Designing a minibinder against a DUF3788 protein

A tryptophan on a strand of the target offers its broad ring to the binder, at a site that also holds loops and several lysines and arginines. The target is a DUF3788 domain-containing protein from Erysipelotrichaceae, and its partner is a helical minibinder of 94 residues. All structures and binding effects described here are computed predictions, and none has been measured.

Target sequence: MDRQNRNECPTLEAFGRWINNPVFQTFCGELAKTYGCKESMRYSACSWEPGWNLKFIRAGKTLCTVYPRNGYFTVLAVIGKKEKERVERLLPNMTPRIQTLYTQTREGNGQRWLMVDIESRDAVYEDVMRLIHIRNTKKMKPESGKK

Starting binder: SRRIRALENLLRRIRILMRMLRRFGLRELYARARRLYRRVQRRLREARAAAAAGAPPPEDDEDEEAFAEIMIDAGPGFPQEFNAEDEAEARRNQ

Co-folded model of the target and the binder:
């Protein structure tokens, strides 16, 4: 796979072989099973992250984006205006790594983009899955009363 | 109306986005932003016409989501905030 060749879209299998980490296939399988989301290969011409990346899409909305690395992958978890309150409620129960990343990531145009490196199926991996769950879930009207 | 002001604000933000995308050489995203701009312009004209006719404004607009998707596709190295100079220039020109 040549990640920089915009004229040759990689298959999911080639993308996964390039990453060379079985956690990627686990991640893809869990998202497909849980949400039935679509996988979309996208070429980015952005000078900071040029090349092919993988979007997971449900109902016209990006759940997350995967940037391939050598031996690991980076998940861009989107925390938008509709997700912010729910994410902040769960933050105390997340790993210190995710808590630190959240506070260090600036909000821009109403969104935070957490860039989380995934090397193994650990507590950080599970926190990313929680963030994706919130991203997939429509914001509900506030429930009544003190909880 | 609130709908008309929201659409006007969104058009202003798309103009800034288009300028940034051009500055960064992101040609495909620029084309997407330009198509979104034209769509929002049409919806603004429709909203103004509906208001002038005393009709309820059109609803169910996904334009903010389309704006956000362009930002996501531009990637983490693309400016997530428009600086004050760009915002002020956009306000003065429109």
């Amino acid at each position: 796979m040549d990640r920089q060749n915009r004229n040759e879209c990689p298959t999911l299998e080639a993308f996964g072989r390039w990453i060379n980490n079985p956690v990627f296939q686990t991640f893809c399988g869990e998202l497909a099973k849980t949400y039935g989301c679509k996988e979309s290969m996208r070429y980015s011409a952005c000078s900071w992250e040029p090349g092919w990346n993988l979007k997971f899409i449900r109902a016209g909305k990006t759940l997350c984006t995967v940037y391939p690395r050598n031996g690991y992958f980076t998940v861009l978890a989107v925390i938008g205006k509709k997700e912010k309150e729910r994410v902040e409620r769960l933050l105390p129960n997340m790993t210190p790594r995710i808590q630190t990343l959240y506070t260090q990531t600036r909000e821009g145009n109403g969104q935070r983009w957490l860039m989380v490196d995934i090397e193994s199926r650990d507590a950080v991996y599970e926190d990313v899955m929680r963030l994706i769950h919130i991203r997939n879930t429509k914001k509900m009207k506030p429930e009544s009363g003190k909880k | 109306s609130r709908r008309i002001r929201a659409l006007e604000n969104l058009l202003r933000r798309i103009r800034i986005l288009m300028r940034m995308l051009r500055r960064f050489g992101l040609r495909e995203l620029y084309a997407r932003a330009r198509r979104l701009y034209r769509r929002v312009q049409r919806r603004l004209r429709e909203a103004r016409a509906a208001a002038a006719a005393g009709a309820p404004p059109p609803e169910d607009d996904e334009d903010e989501e389309a704006f956000a998707e362009i930002m996501i596709d531009a990637g983490p190295g693309f400016p997530q905030e428009f600086n004050a100079e760009d915002e002020a220039e956009a306000r003065r020109n429109q």

That tryptophan is the target's Trp113, and in the starting model the binder's Met71, Ile72 and Gln80 rest against it. The binder's Glu69, Asp73 and Glu81 form salt bridges with the target's basic residues. Every replacement below is made in the binder, on the current lead, meaning the best design so far.

Round 1. Pro79, in the binder's fourth helix, has no lasting contact with the target. What does Pro79Tyr do?

Prediction: Binding is predicted to improve greatly, and this design becomes the current lead. Tyr79 lies against the target's Gly108 and Trp113 and hydrogen bonds to the backbone of its Gly108 and Gln111. Among other shifts, binder Arg13 gains a hydrogen bond to target Asn109, and binder Glu69 a salt bridge to target Arg135. Tyrosine probably suits this spot because it offers both a flat ring for packing and a hydroxyl for exposed backbone.

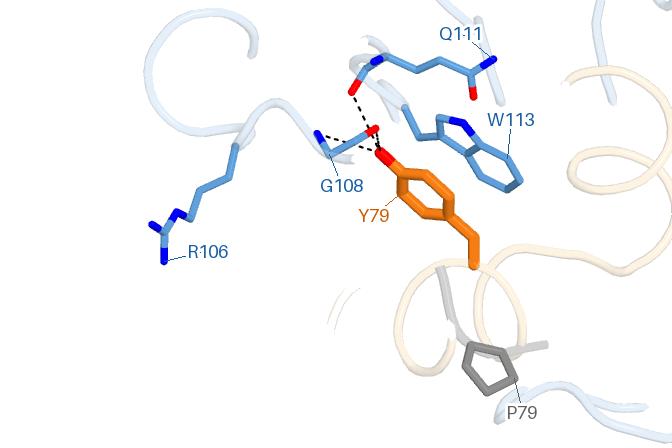
Pro79Tyr, with the old binder laid onto the new pose, shows the old side chain in gray, the new one in orange and the target's Arg106, Gly108, Gln111 and Trp113 in blue. Throughout, dashed lines are the polar contacts of just the one model drawn; the discussion ignores those that don't recur across predictions.

Round 2. The binder's loop residue Asp60 stays clear of the target, while Asn83, in the fourth helix, sits against target Gly108. How do Asp60Glu and Asn83Ala fare together?

Prediction: The pair scores far below the current lead and is dropped. Glu60 finds no partner and Ala83 only grazes Gly108, although binder Phe24 picks up target Trp48. Lost packing at position 83 is a plausible cause, but the two replacements cannot be separated.

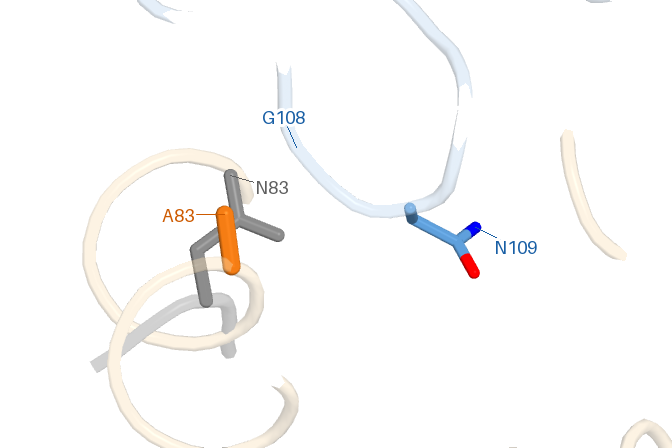
Asn83Ala is shown beside the target's Gly108 and Asn109.

Round 3. In the current lead, Glu81 of the fourth helix just brushes the target's Trp48. What follows from Glu81Tyr?

Prediction: The predicted effect is negative, so Glu81 stays. The tyrosine does settle against Trp48, but an added contact need not be a net gain. Removing a negative charge near a basic site may cost more than the ring returns.

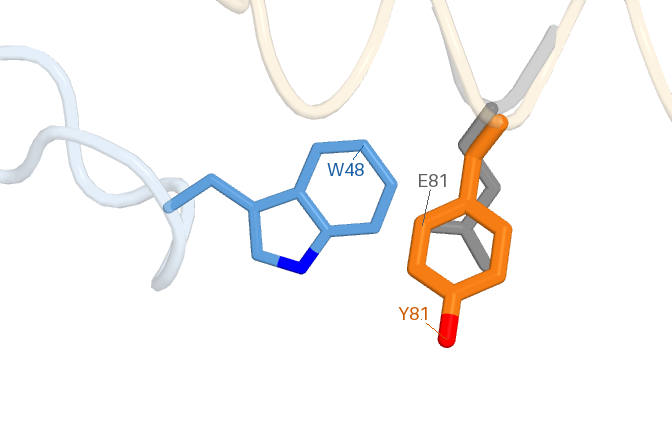
Glu81Tyr appears with the target's Trp48.

Round 4. Met71, in the binder's third helix, now has only marginal contact with target Trp113. Does Met71Ile make a difference?

Prediction: Predicted binding is essentially unchanged, and Met71 is retained. Isoleucine makes fuller contact with Trp113, yet either nonpolar side chain seems to serve about equally well.

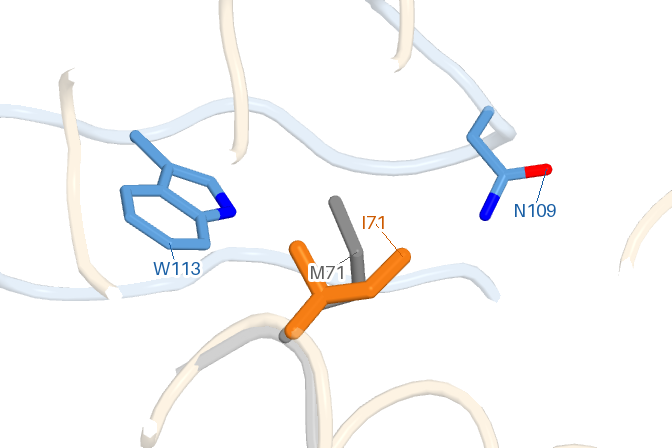
Met71Ile is drawn with the target's Asn109 and Trp113.

Round 5. Gly75, in the loop between the binder's third and fourth helices, skims target Trp113. What happens with Gly75Tyr?

Prediction: The replacement is predicted to impair binding severely and is set aside. The complex can no longer be modelled reliably, so no new contacts can be described. The loop may lack room for a ring, or need a backbone shape that glycine adopts most easily.

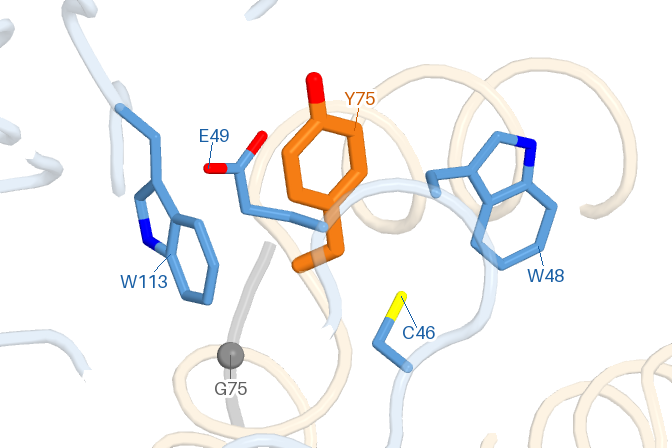
Gly75Tyr is shown with the target's Cys46, Trp48, Glu49 and Trp113.

Round 6. The binder's Phe78, in the fourth helix, lightly touches target Cys46. How does Phe78Gly compare?

Prediction: This variant is predicted to bind much more weakly, and Phe78 stays. Glycine has the same faint contact with Cys46, so the contacts do not explain the loss. Perhaps the ring supports the binder's own fold, or flexible glycine loosens the helix next to Tyr79.

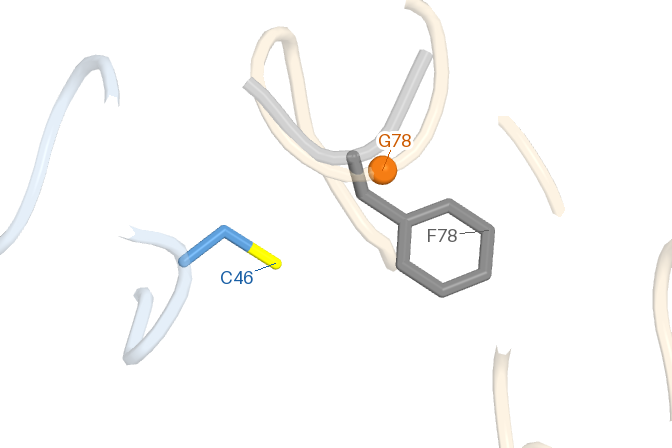
Phe78Gly appears beside the target's Cys46.

Round 7. Arg13, in the binder's first helix, hydrogen bonds to target Asn109, and Ile72, in the third, nestles against the target's Thr62, Val78 and Trp113. What comes of Arg13Val with Ile72Ala?

Prediction: Predicted binding is sharply reduced, and neither is kept. Val13 touches Asn109 without the hydrogen bond. Ala72 gives up the isoleucine's packing and instead makes a backbone hydrogen bond to target Tyr67. The binder's Phe82 and Asn83 also let go of the target's Asn109 and Gly108, while binder Glu64 gains a salt bridge to target Lys81. Uncovering the nonpolar patch probably hurts, though either replacement could contribute.

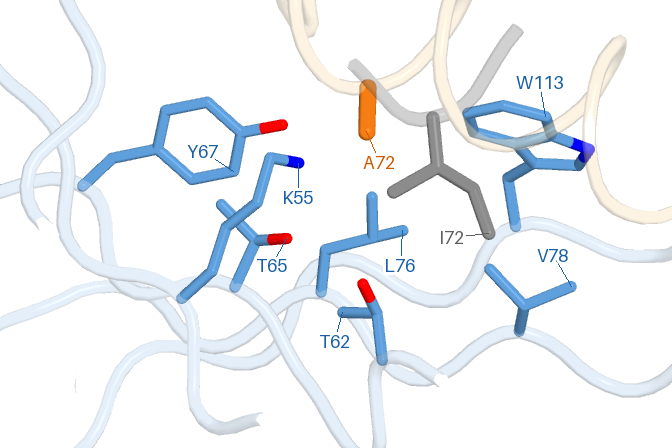
Ile72Ala is drawn among the target's Lys55, Thr62, Tyr67, Val78 and Trp113.

Round 8. The binder's Asn83 rests on target Gly108. What is the effect of Asn83Trp?

Prediction: The predicted effect is strongly negative, and the current lead stands. No trustworthy arrangement of the two proteins emerges. Tryptophan may simply be too bulky to lie so close to the target's loop.

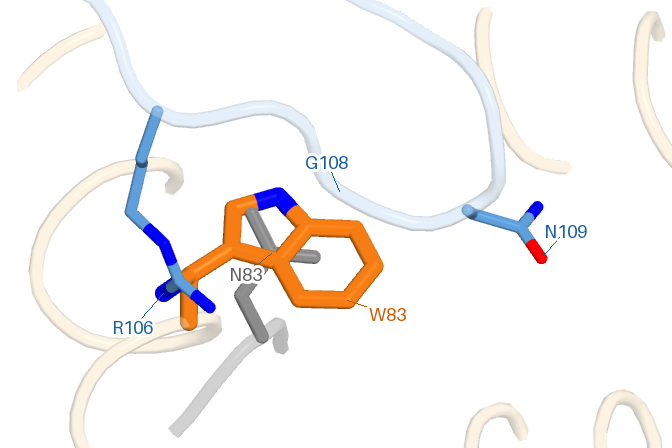
Asn83Trp is shown near the target's Arg106, Gly108 and Asn109.

Round 9. Phe24, in the binder's first helix, grazes target Cys46, and Ala90, in the fourth, has no regular partner on the target. Where do Phe24Leu and Ala90Glu leave the design?

Prediction: It scores below the current lead and is not carried forward. Neither new residue holds a contact with the target, and binder Phe82 loses its packing against target Asn109. These small differences do not reveal which replacement is responsible.

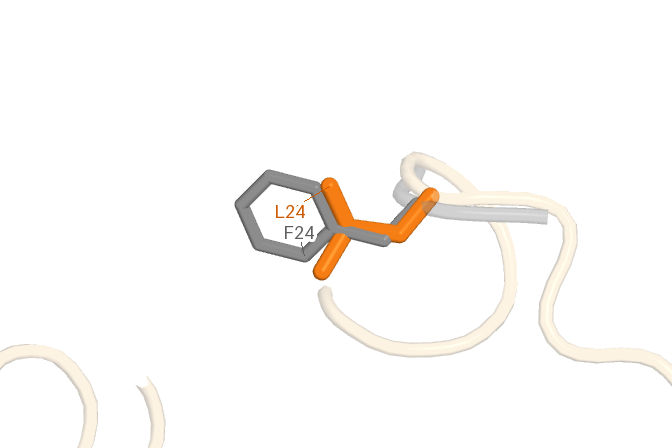
Phe24Leu is shown with the old binder laid onto the new pose and no target residue near enough to draw.

Round 10. The binder's Ile72 covers the target's Thr62, Val78 and Trp113, while its Tyr79 meets target Gly108, Gln111 and Trp113. What do Ile72Glu and Tyr79Gln do together?

Prediction: They are predicted to impair binding greatly, and both are discarded. The binder's placement becomes too uncertain to read contacts from. Two side chains that packed against Trp113 have become much more polar, which may be the reason, but this round alone cannot apportion the loss.

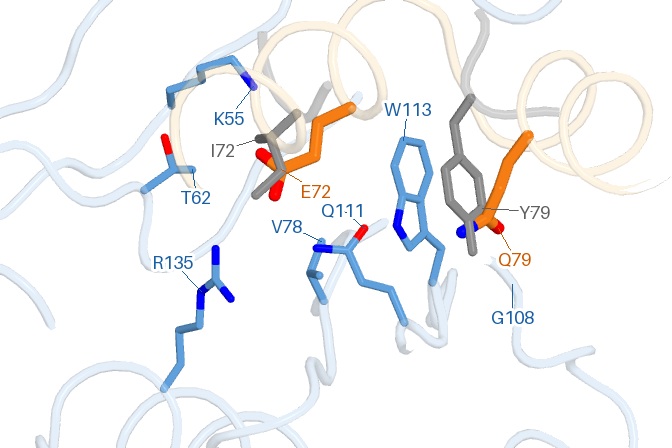
Ile72Glu and Tyr79Gln appear with the target's Thr62, Val78, Gly108, Gln111, Trp113 and Arg135.

Round 11. The current lead still has Ile72 against the target's Thr62, Val78 and Trp113. What about Ile72Glu alone?

Prediction: Predicted binding is reduced, so Ile72 remains. Glu72 still touches Val78 and Trp113, with a backbone hydrogen bond to target Lys55 and a salt bridge to target Arg135. However, binder Glu69 loses its hydrogen bonds to target Thr62 and its packing against target Lys61. A charge on a largely nonpolar patch, together with a disturbed neighbor, likely outweighs the salt bridge. The steeper fall in round 10 suggests that Tyr79Gln did additional harm there.

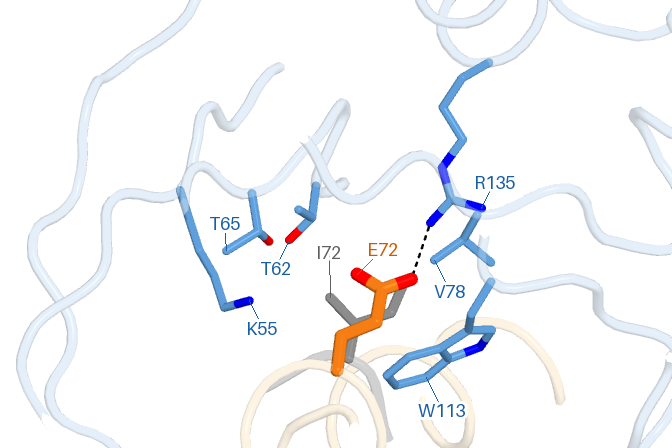
Ile72Glu is drawn with the target's Lys55, Thr62, Val78, Trp113 and Arg135.

Round 12. Ala68, in the binder's third helix, scarcely reaches target Gln111. How does Ala68Ile fare?

Prediction: The variant is predicted to bind more tightly and becomes the current lead. Ile68 lies against Gln111, and binder Tyr79 now packs there too. The larger branched side chain probably fills space that alanine left open.

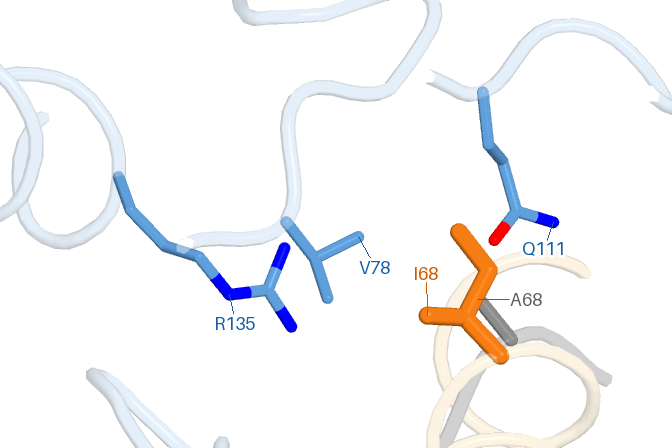
Ala68Ile is shown with the target's Val78, Gln111 and Arg135.

Round 13. In the current lead's fourth helix, Gln80 leans on target Trp48 and Asn83 on target Gly108. What results from Gln80Arg with Asn83Val?

Prediction: The pair scores above the current lead, and both replacements are carried forward. Arg80 and Val83 keep the same partners, while binder Glu65 loses a salt bridge to target Arg135 and binder Tyr79 loses its packing against target Gln111. The contacts therefore do not account for the gain. Arginine can interact favorably with a tryptophan ring, and compact valine may fit the glycine well, but neither can be credited alone.

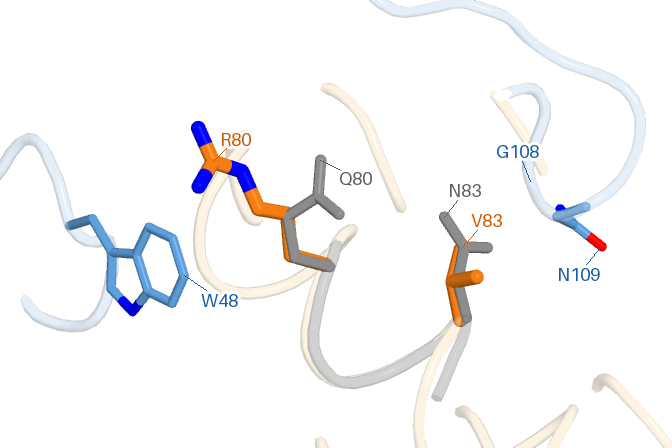
Gln80Arg and Asn83Val appear with the target's Trp48, Gly108 and Asn109.

Round 14. Asp61, in the binder's third helix, touches target Lys82, while binder Tyr79 hydrogen bonds to the target's backbone and lies against its Gly108 and Trp113. What happens with Asp61Gln and Tyr79Val?

Prediction: This design is predicted to bind far more weakly and is dropped. Gln61 still touches Lys82. Val79 meets the target's Trp113 and Met115, but the tyrosine's hydrogen bonds are gone, the binder shifts position, and its Glu69 loses the salt bridge to target Arg135. Round 1 makes the missing tyrosine the likelier cause, though losing a negative charge beside Lys82 could also matter.

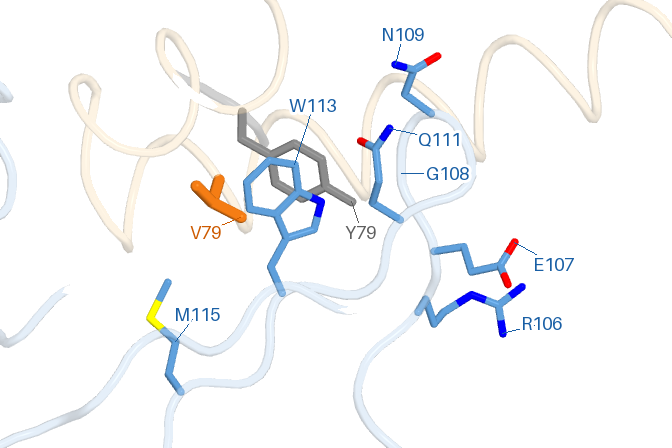
Tyr79Val is drawn among the target's Gly108, Asn109, Gln111, Trp113 and Met115.

Round 15. Phe67, in the binder's third helix, makes glancing contact with target Asn109. What does Phe67Arg bring?

Prediction: The predicted effect is negative, and Phe67 is kept. Arg67 hydrogen bonds to Asn109, as does binder Asp86, but binder Arg13 loses its own bond to that residue and binder Tyr79 stops packing against target Gly108. The new bonds seem to come at the expense of more useful contacts.

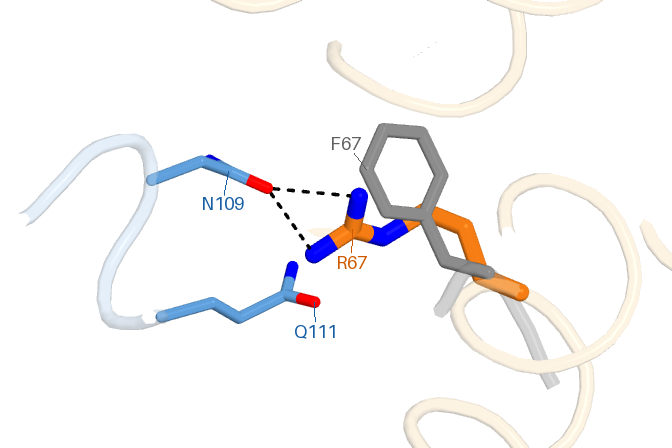
Phe67Arg is shown beside the target's Asn109 and Gln111.

Round 16. The binder's Ile72 sits against the target's Thr62, Val78 and Trp113, with a backbone hydrogen bond to target Lys55. How does Ile72Arg compare?

Prediction: It scores below the current lead and is not adopted. Arginine reaches the same patch but brings its positive charge close to target Arg135. Binder Glu69 loses its hydrogen bond to the backbone of target Thr62, and salt bridges gained by the binder's Glu65 and Glu69 do not make up the difference. Since both charges score below isoleucine, this position appears to prefer a nonpolar side chain.

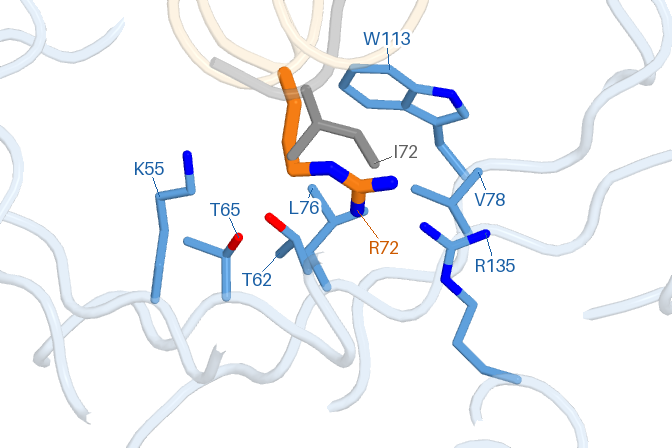
Ile72Arg appears with the target's Lys55, Thr62, Val78, Trp113 and Arg135.

The best design overall comes from round 13 and carries Ala68Ile, Pro79Tyr, Gln80Arg and Asn83Val. It scores far above the starting design, and its interface is modelled with confidence.

Final binder: SRRIRALENLLRRIRILMRMLRRFGLRELYARARRLYRRVQRRLREARAAAAAGAPPPEDDEDEEAFIEIMIDAGPGFYREFVAEDEAEARRNQ

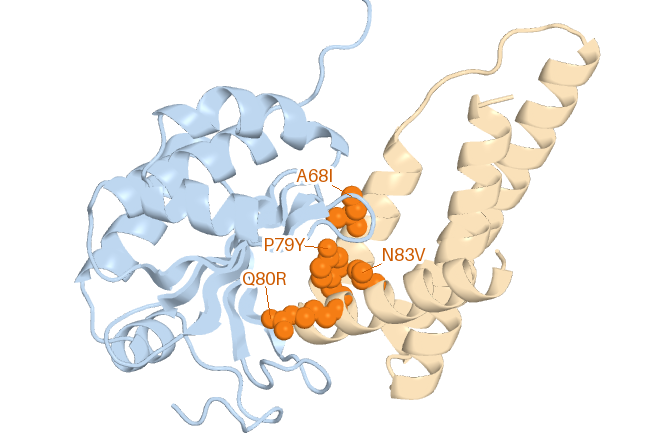
The whole final complex is shown with the target in pale blue, the binder in pale orange and the side chains that differ from the start as orange spheres.

Against this target, the predictions favor a binder whose third and fourth helices cover the target's Trp113 and its neighbors. The clearest preferences are tyrosine at binder position 79, combining ring packing with hydrogen bonds to the target's backbone, and nonpolar isoleucine at 72, over the target's Thr62, Val78 and Trp113. Isoleucine at 68 adds packing against target Gln111, arginine at 80 and valine at 83 are favored as a pair, and position 71 accepts methionine or isoleucine. Around this core, the binder's Glu69, Asp73 and Glu87 pair with the target's Arg135, Arg42 and Arg106, respectively, though no round tests those acids directly.

The predictions also favor keeping the binder's Gly75 and Phe78, despite their faint contacts. They disfavor a charge at 72, a large ring at 75 or 83, tyrosine at 81, and new polar contacts, like that of arginine at 67, that displace those already in place.